# Nanobody mutations at an interface with ribose 5-phosphate isomerase B

The target is ribose 5-phosphate isomerase B from Oscillibacter sp.

Target sequence: MVLKIVVGSEHAGAEYRAQLVRDLRDRGMDVTEICENEMLQGYPAVAEAAARLVTAGKAELGILICGTGIGMCMAAGKVPGIRAALCTDSYMGKMARRHNNANMLVFGSRVIGYANMVDILDTFLTETYEGGRHDARLAALREVESRYSKQ

Starting nanobody, numbered sequentially along the chain: QVQLVESGGGSVQAGGSLRLSCVASGDTSSIDEYGWFRQAPGKEREGVAALLSRGGTPYYADSVKGRFTVSLDNAKNTVYLQMNSLKPEDTALYYCAADDVVIYNLDRPDFYDYWGQGTQVTVSA

Predicted structure:
């Protein structure tokens, strides 16, 4: 099955994004690239566009890259249905899948090297969501989201 | 359940202008993005322009920047494409498209859920 991924960045993450898009396409993935432009200005707009492709089912996983990852992670998290994980190592990538069933990964190009980012992504992709007791926790997370989405 | 109906196509000499209209009807409140696409004979459908229903700066394909202007009248649920300085290579069937989410990606016509039937634009030398 061809994995559908969206990869977005602002200026600080642009080189990592461009290289990752090439690498993932070379691996046979269906990659959609989102960059800043006159319609999408700043990291919040890029993060929102990528997040909405994920929640609409047009991508199975979103990847966001900026300088630290912090702003992108915050922005993606504002979109209902997004479980965004800011990762700096493979343990976080493993647990983002296994425990949190993340549907977006976020990276800081000024925080980690490109090879580390790929290692984190590969770790995430090989892991499986555990379910079980984690389902109840994700349901509670959705309840928090629901309480504040209409205010 | 959104319907899109284009109009305004026709024949014009190179250097001329045309204005396309696309009227949206049905559940239009859910639409986040409108786009214009075109398809010349023997070629793949390509993106021309996109804009958000909530406003902001539109996005254009490089081949039409400075010549085409997309706009939206939310009160009339109508998207316009003003085409100036037309060239023979602009000859194509032009489609209006829309989707519930921000696509922004003119390379992915497959992401748009709603399409019109198209309106023909022919530009003679």

All structures and changes in binding described here come from computation, not experiment.

## CDR3 and the target strand around Thr32

The first step changes the nanobody's proline 58 to alanine and arginine 108 to lysine. Pro58, in CDR2, grazes target Glu38, while Arg108, in CDR3, forms a salt bridge with target Asp30 and a hydrogen bond to target Thr32. Predicted affinity falls sharply, and the starting design remains the current lead. The variant cannot be placed reliably on the target. Lysine preserves the charge, so losing the proline's hold on the CDR2 backbone may be the greater disturbance.

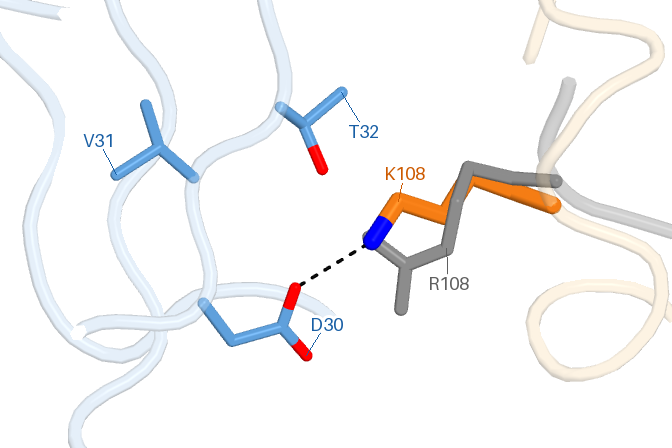
Arginine 108 to lysine near target Asp30, Val31 and Thr32, with the old side chain gray, the new one orange and target residues blue. Dashes in these pictures mark polar contacts in a single prediction; the text follows the consensus of the predictions, so the two can differ.

The second step combines valine 102 to proline, arginine 108 to lysine and phenylalanine 111 to leucine. Val102 lies loosely against target Leu40, Ala49 and Leu53. Phe111 rests on target Thr32, Leu53 and Lys58, with a backbone hydrogen bond to that lysine. The variant is expected to be a much stronger binder and becomes the current lead, carrying all three mutations forward.

Pro102 now packs against target Arg52, Lys108 keeps the Asp30 salt bridge and leans on Thr32, and Leu111 retains the phenylalanine's contacts except with Leu53. Nearby, nanobody Tyr104 trades target Ile34 for Ala49, and nanobody Asn105 gains a hydrogen bond to the backbone of target Glu33. The gain comes despite nanobody Arg54 losing its salt bridge to target Glu48. CDR3 may be stiffer and better seated, though no single mutation can take the credit. Lys108 is evidently acceptable here, which adds to the suspicion of Ala58 in the first step.

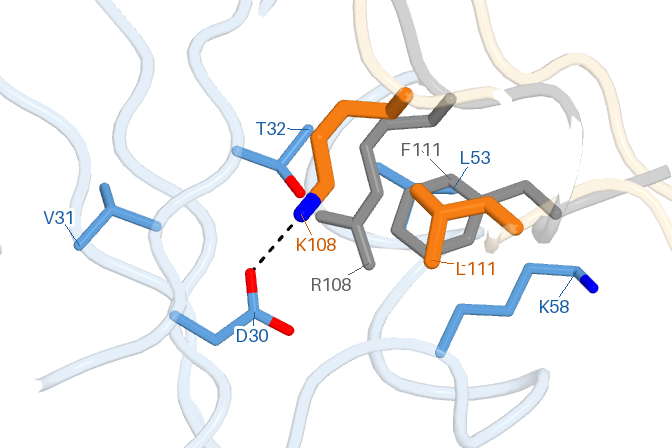
Phenylalanine 111 to leucine and arginine 108 to lysine, with target Asp30, Thr32, Leu53 and Lys58.

## The target loop around Met39 and the neighboring helix

Next come proline 102 to glycine and tyrosine 104 to aspartate. Pro102 contacts target Arg52, and Tyr104 covers target Met39, Leu40 and Ala49. Predicted affinity falls steeply, so the current lead stands. No dependable complex emerges. Glycine probably loosens the loop, while aspartate brings a charge to a nonpolar patch, and either could suffice.

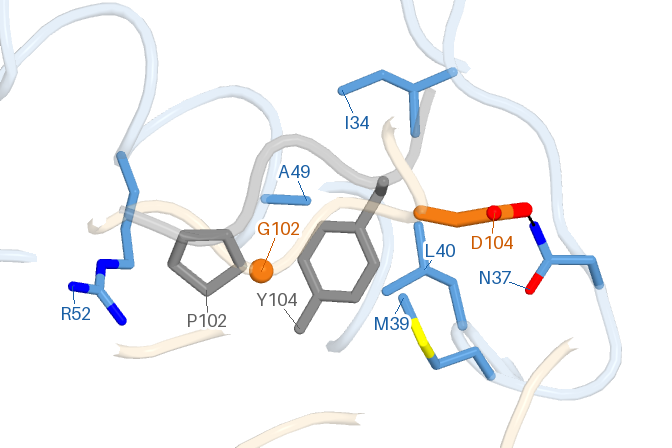
Tyrosine 104 to aspartate and proline 102 to glycine, with target Met39, Leu40, Ala49 and Arg52.

The fourth step mutates threonine 57 to glycine, removing a CDR2 side chain that rests on target Glu38. Predicted affinity is essentially unchanged, and the current lead is kept. Gly57 only brushes target Met39, and framework Lys65 loses its salt bridge to Glu38, which suggests that these contacts contribute little.

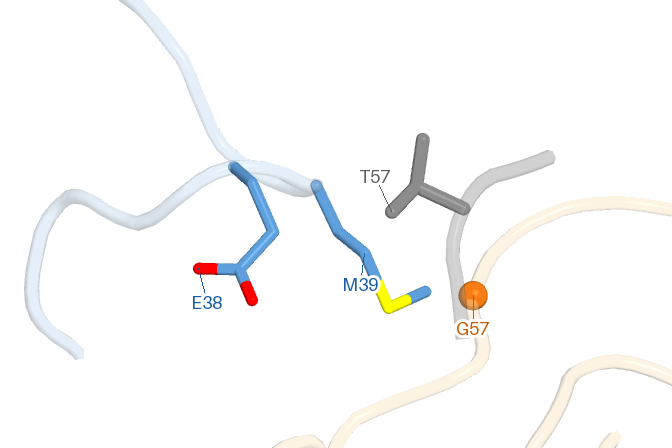
Threonine 57 to glycine beside target Glu38 and Met39.

The fifth step changes aspartate 100 to glutamate, proline 102 to leucine and aspartate 110 to threonine. Asp100 skims target Arg52, Pro102 packs against it, and Asp110 sits near the like charge of target Asp30. This variant is expected to be a far weaker binder and is set aside. Glu100 makes a backbone hydrogen bond to Arg52 and Thr110 has no lasting target contact, while Leu102 leaves Arg52 and only grazes target Leu53. Losing the proline's shape and packing may outweigh both the new bond and the relief of repulsion.

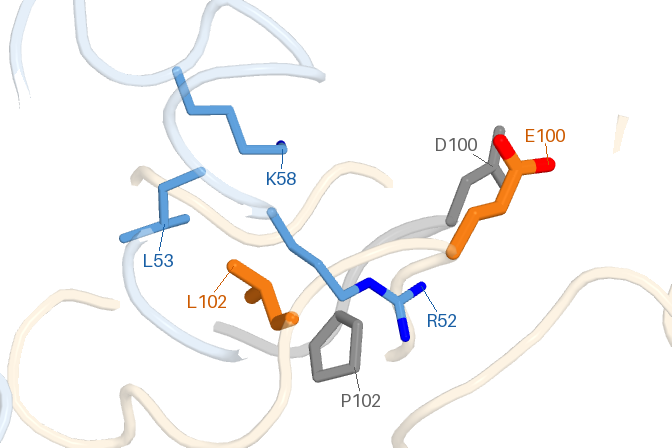
Proline 102 to leucine and aspartate 100 to glutamate, with target Arg52, Leu53 and Lys58.

Aspartate 32 to phenylalanine, lysine 108 to asparagine and leucine 111 to threonine follow together. Asp32, in CDR1, pairs with target Arg52, Lys108 pairs with target Asp30, and Leu111 lies on target Thr32 and Lys58. Predicted affinity falls a long way, and the mutations are dropped. The binding position becomes uncertain, plausibly because complementary charges and nonpolar packing are removed at once.

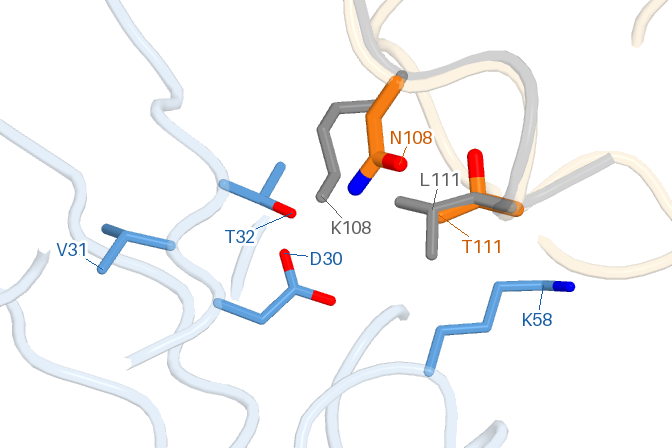
Lysine 108 to asparagine and leucine 111 to threonine, laid onto the earlier design's pose, with target Asp30, Thr32 and Lys58.

The seventh step introduces tyrosine 59 to lysine and asparagine 105 to tyrosine. Tyr59 packs on target Met39, and Asn105 touches target Thr32 while hydrogen bonding to the backbone of target Glu33. A much weaker binder is expected, leaving the current lead in place. Lys59 makes no stable contact, Tyr105 just reaches target Leu53, and the nanobody shifts, breaking its salt bridges to target Arg52 and Glu38. Lysine is probably a poor partner for methionine, and tyrosine may be too bulky for the asparagine's place beside the strand.

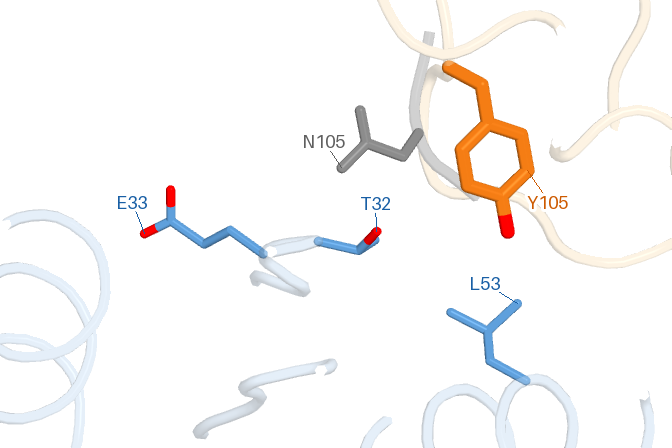
Asparagine 105 to tyrosine, with target Thr32, Glu33 and Leu53.

## CDR3 near target Lys58 and Arg52

The eighth step changes leucine 52 to alanine, aspartate 99 to glutamate and aspartate 110 to histidine. Nanobody Leu52 packs on target Met39, Asp99 forms a salt bridge with target Lys58, and Asp110 lies near target Asp30. Predicted affinity falls heavily, and none of the mutations is retained. The complex is too uncertain to interpret, although reduced cover for Met39 and altered CDR3 geometry are both possible causes.

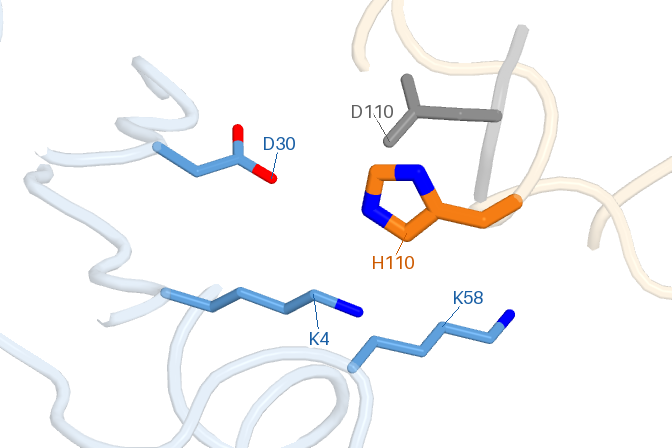
Aspartate 110 to histidine, with target Lys4, Asp30 and Lys58.

In the ninth step, aspartate 100 to proline accompanies tyrosine 104 to arginine. Asp100 has only slight contact with target Arg52, whereas Tyr104 lies across target Met39, Leu40 and Ala49. The variant is expected to be a far weaker binder and is discarded. It finds no convincing position on the target. Arginine, like aspartate earlier, may be ill suited to this nonpolar patch, though the pair alone cannot establish that.

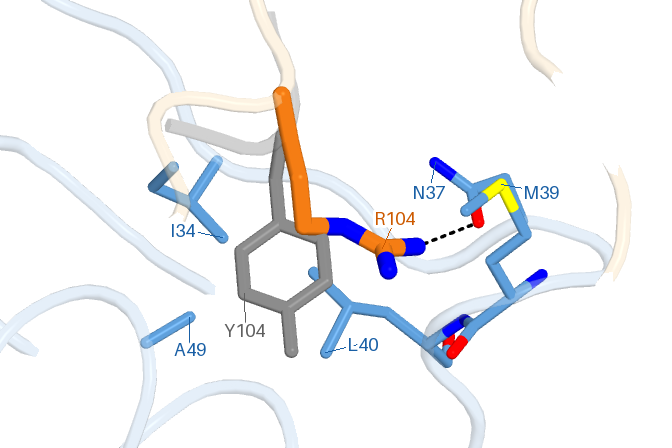
Tyrosine 104 to arginine, with target Ile34, Asn37, Met39, Leu40 and Ala49.

The tenth step pairs proline 58 to isoleucine with aspartate 99 to glutamate. Nanobody Pro58 grazes target Met39, and Asp99 is bridged to target Lys58. Predicted affinity falls markedly, so the current lead holds. Ile58 makes the same light contact and Glu99 keeps the salt bridge, although nanobody Ile103 loses its packing on Lys58. The contacts explain little of so large a loss. Both mutated positions may help to shape their loops.

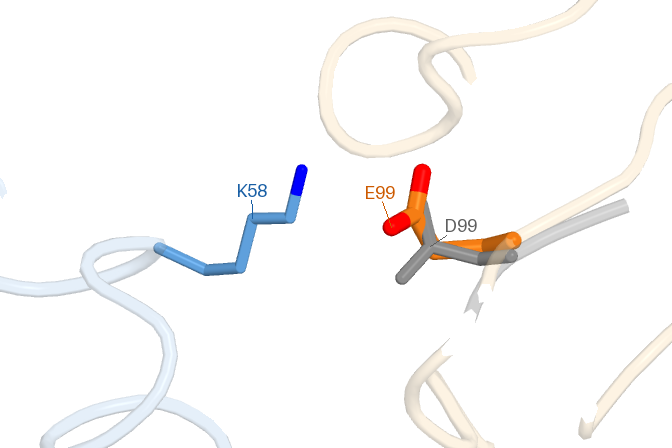
Aspartate 99 to glutamate beside target Lys58.

Aspartate 99 to histidine and aspartate 110 to glycine then remove the acids facing target Lys58 and Asp30, respectively. The result is expected to be a much weaker binder and is not kept. No reliable binding arrangement is found. Histidine cannot supply the negative charge that Lys58 pairs with, and glycine may make CDR3 too flexible.

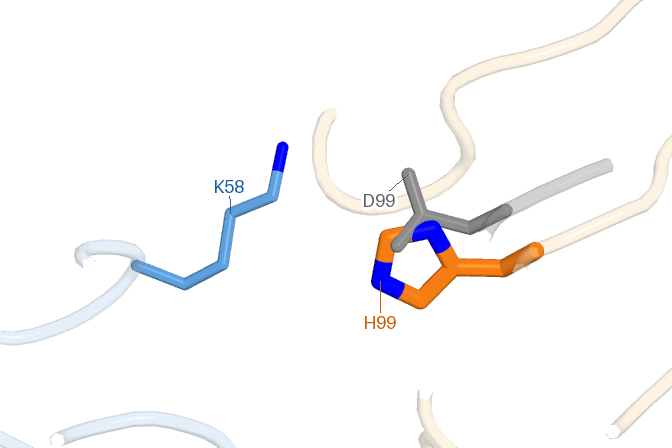
Aspartate 99 to histidine beside target Lys58.

The twelfth step tests aspartate 100 to proline alone, at the position that skims target Arg52. Predicted affinity rises, and this variant becomes the current lead. Pro100 touches Arg52 just as lightly, so contacts do not explain the gain; the ring may instead hold CDR3 in a suitable shape. This result also points to Arg104 as the cause of the loss in the ninth step.

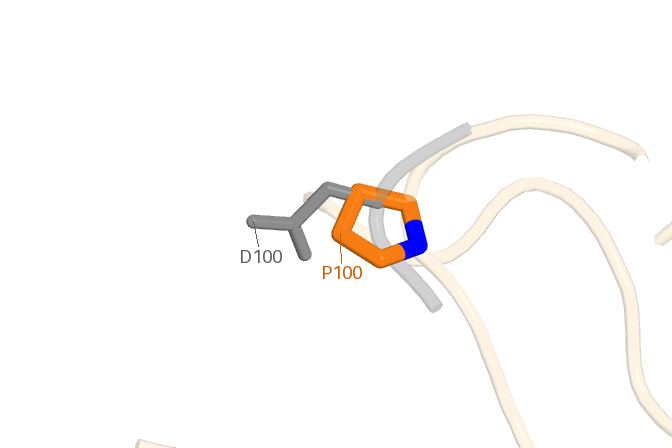
Aspartate 100 to proline, with no target residue close enough to be drawn.

The thirteenth step mutates leucine 111 to methionine, where the nanobody packs on target Thr32 and Lys58 and hydrogen bonds to the latter through the backbone. The variant is expected to be a weaker binder, and leucine stays. Met111 reproduces these contacts, and only small changes appear elsewhere. Its more flexible side chain may cost more to hold in place.

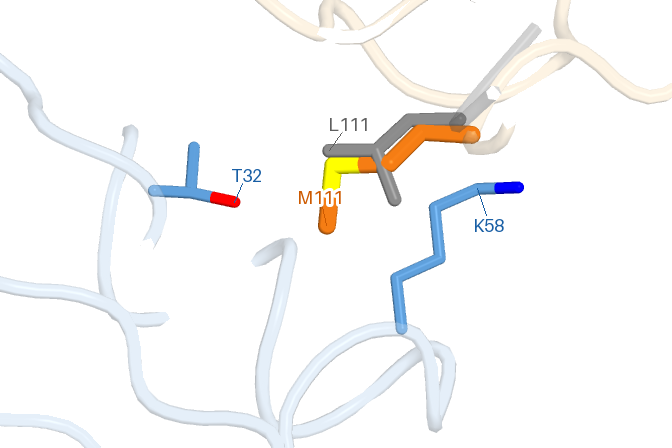
Leucine 111 to methionine, with target Thr32 and Lys58.

## CDR2 and CDR3 across the target loop and strand

The fourteenth step changes threonine 57 to glutamate and tyrosine 59 to leucine. Thr57 rests on target Glu38, and Tyr59 now spans target Asn37, Glu38 and Met39. Predicted affinity rises, and both mutations pass into the current lead. Glu57 still touches Glu38, while Leu59 packs on Asn37 and Met39. The nanobody's own Glu33 also reaches Met39, and Tyr104 gains a backbone hydrogen bond to target Asn37. A compact nonpolar side chain at position 59 may let the target loop settle closer.

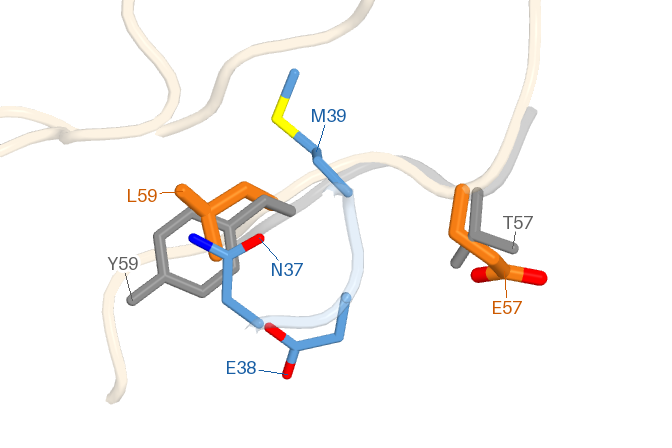
Tyrosine 59 to leucine and threonine 57 to glutamate, with target Asn37, Glu38 and Met39.

Tyrosine 104 to phenylalanine, leucine 111 to aspartate and aspartate 113 to alanine make up the fifteenth step. Tyr104 contacts target Asn37, Met39, Leu40 and Ala49, Leu111 lies on target Thr32 and Lys58, and Asp113 forms a salt bridge with Lys58. Predicted affinity falls sharply, and the current lead is unchanged. The variant has no trustworthy placement. Lost packing and charge pairing around Lys58 could account for this, so the value of the tyrosine hydroxyl remains unresolved.

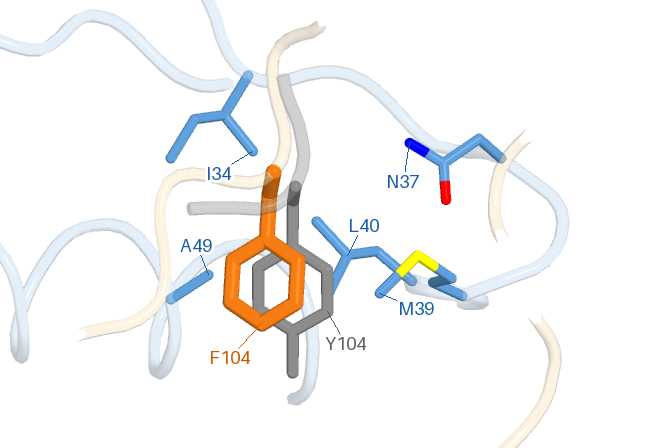
Tyrosine 104 to phenylalanine, with target Ile34, Asn37, Met39, Leu40 and Ala49.

The sixteenth step returns glutamate 57 to threonine at the contact with target Glu38. Predicted affinity holds about level, and the current lead keeps Glu57. Threonine packs on Glu38 as glutamate does. Position 57 again appears permissive, which implies that Leu59 supplies the gain of the fourteenth step.

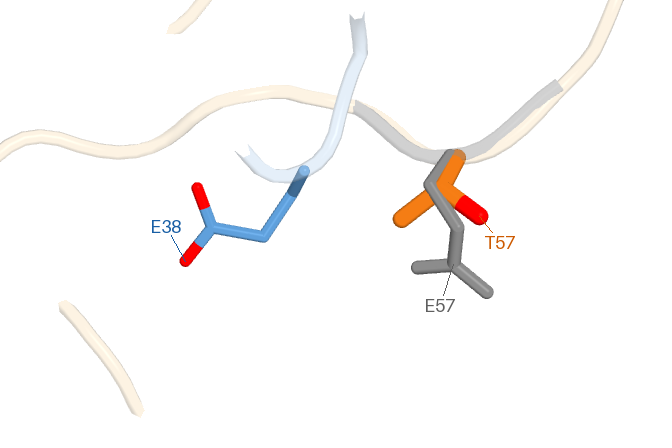
Glutamate 57 to threonine beside target Glu38.

The seventeenth step combines proline 102 to aspartate, lysine 108 to methionine and leucine 111 to glycine. Pro102 now lies lightly against target Arg52 and Leu53, Lys108 pairs with target Asp30, and Leu111 packs on target Thr32 and Lys58. A far weaker binder is expected, and the mutations are rejected. No well-defined complex results, probably because CDR3 loses rigidity, a complementary charge and packing together.

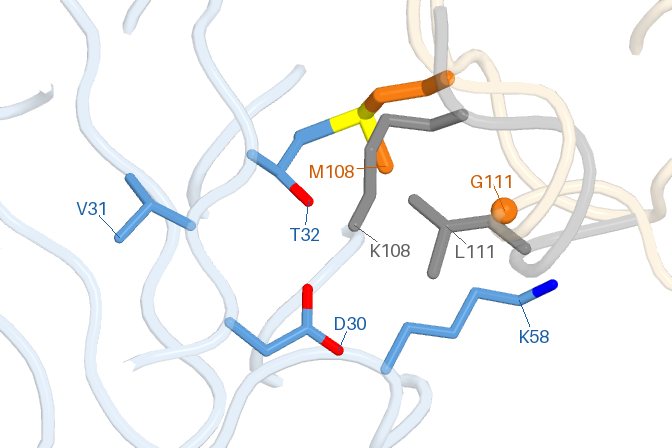
Lysine 108 to methionine and leucine 111 to glycine, with target Asp30, Val31, Thr32 and Lys58.

## The interface as a whole

The best design is the one from the fourteenth step, which differs from the start by Glu57, Leu59, Pro100, Pro102, Lys108 and Leu111. Its interface is modelled with confidence, and it is expected to be a much stronger binder than the starting nanobody.

Final sequence: QVQLVESGGGSVQAGGSLRLSCVASGDTSSIDEYGWFRQAPGKEREGVAALLSRGGEPLYADSVKGRFTVSLDNAKNTVYLQMNSLKPEDTALYYCAADPVPIYNLDKPDLYDYWGQGTQVTVSA

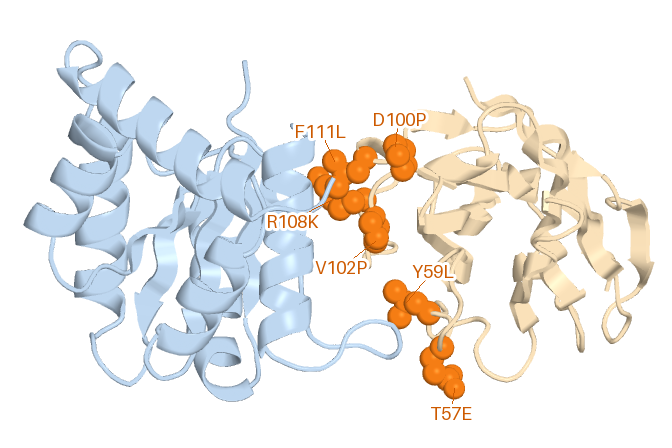
The final complex, with the target pale blue, the nanobody pale orange and side chains that differ from the start as orange spheres.

The predictions favor nonpolar cover for target Met39, supplied by nanobody Ala50, Leu52, Leu59 and Tyr104, with the tyrosine extending onto target Leu40 and Ala49. Around this patch they favor complementary charges: nanobody Asp32 for target Arg52, Asp99 and Asp113 for target Lys58, and Lys108 for target Asp30. Leucine suits position 111, against target Thr32 and Lys58, better than methionine does, and the small polar Asn105 reaches the backbone of target Glu33. Proline is favored at position 100 and probably at 102, apparently for loop shape more than for contact. Position 57 accepts glycine, threonine or glutamate.

The predictions argue against a charge at position 104 and, less directly, against lysine at 59, bulk at 105, and small or polar residues at 111. Every variant that replaces Pro58, Asp99, Pro102 or Asp110 also has much lower predicted affinity, even though Asp110 faces a like charge. Those replacements always come with other mutations, so the four residues are prudent to keep, but their individual importance remains an inference.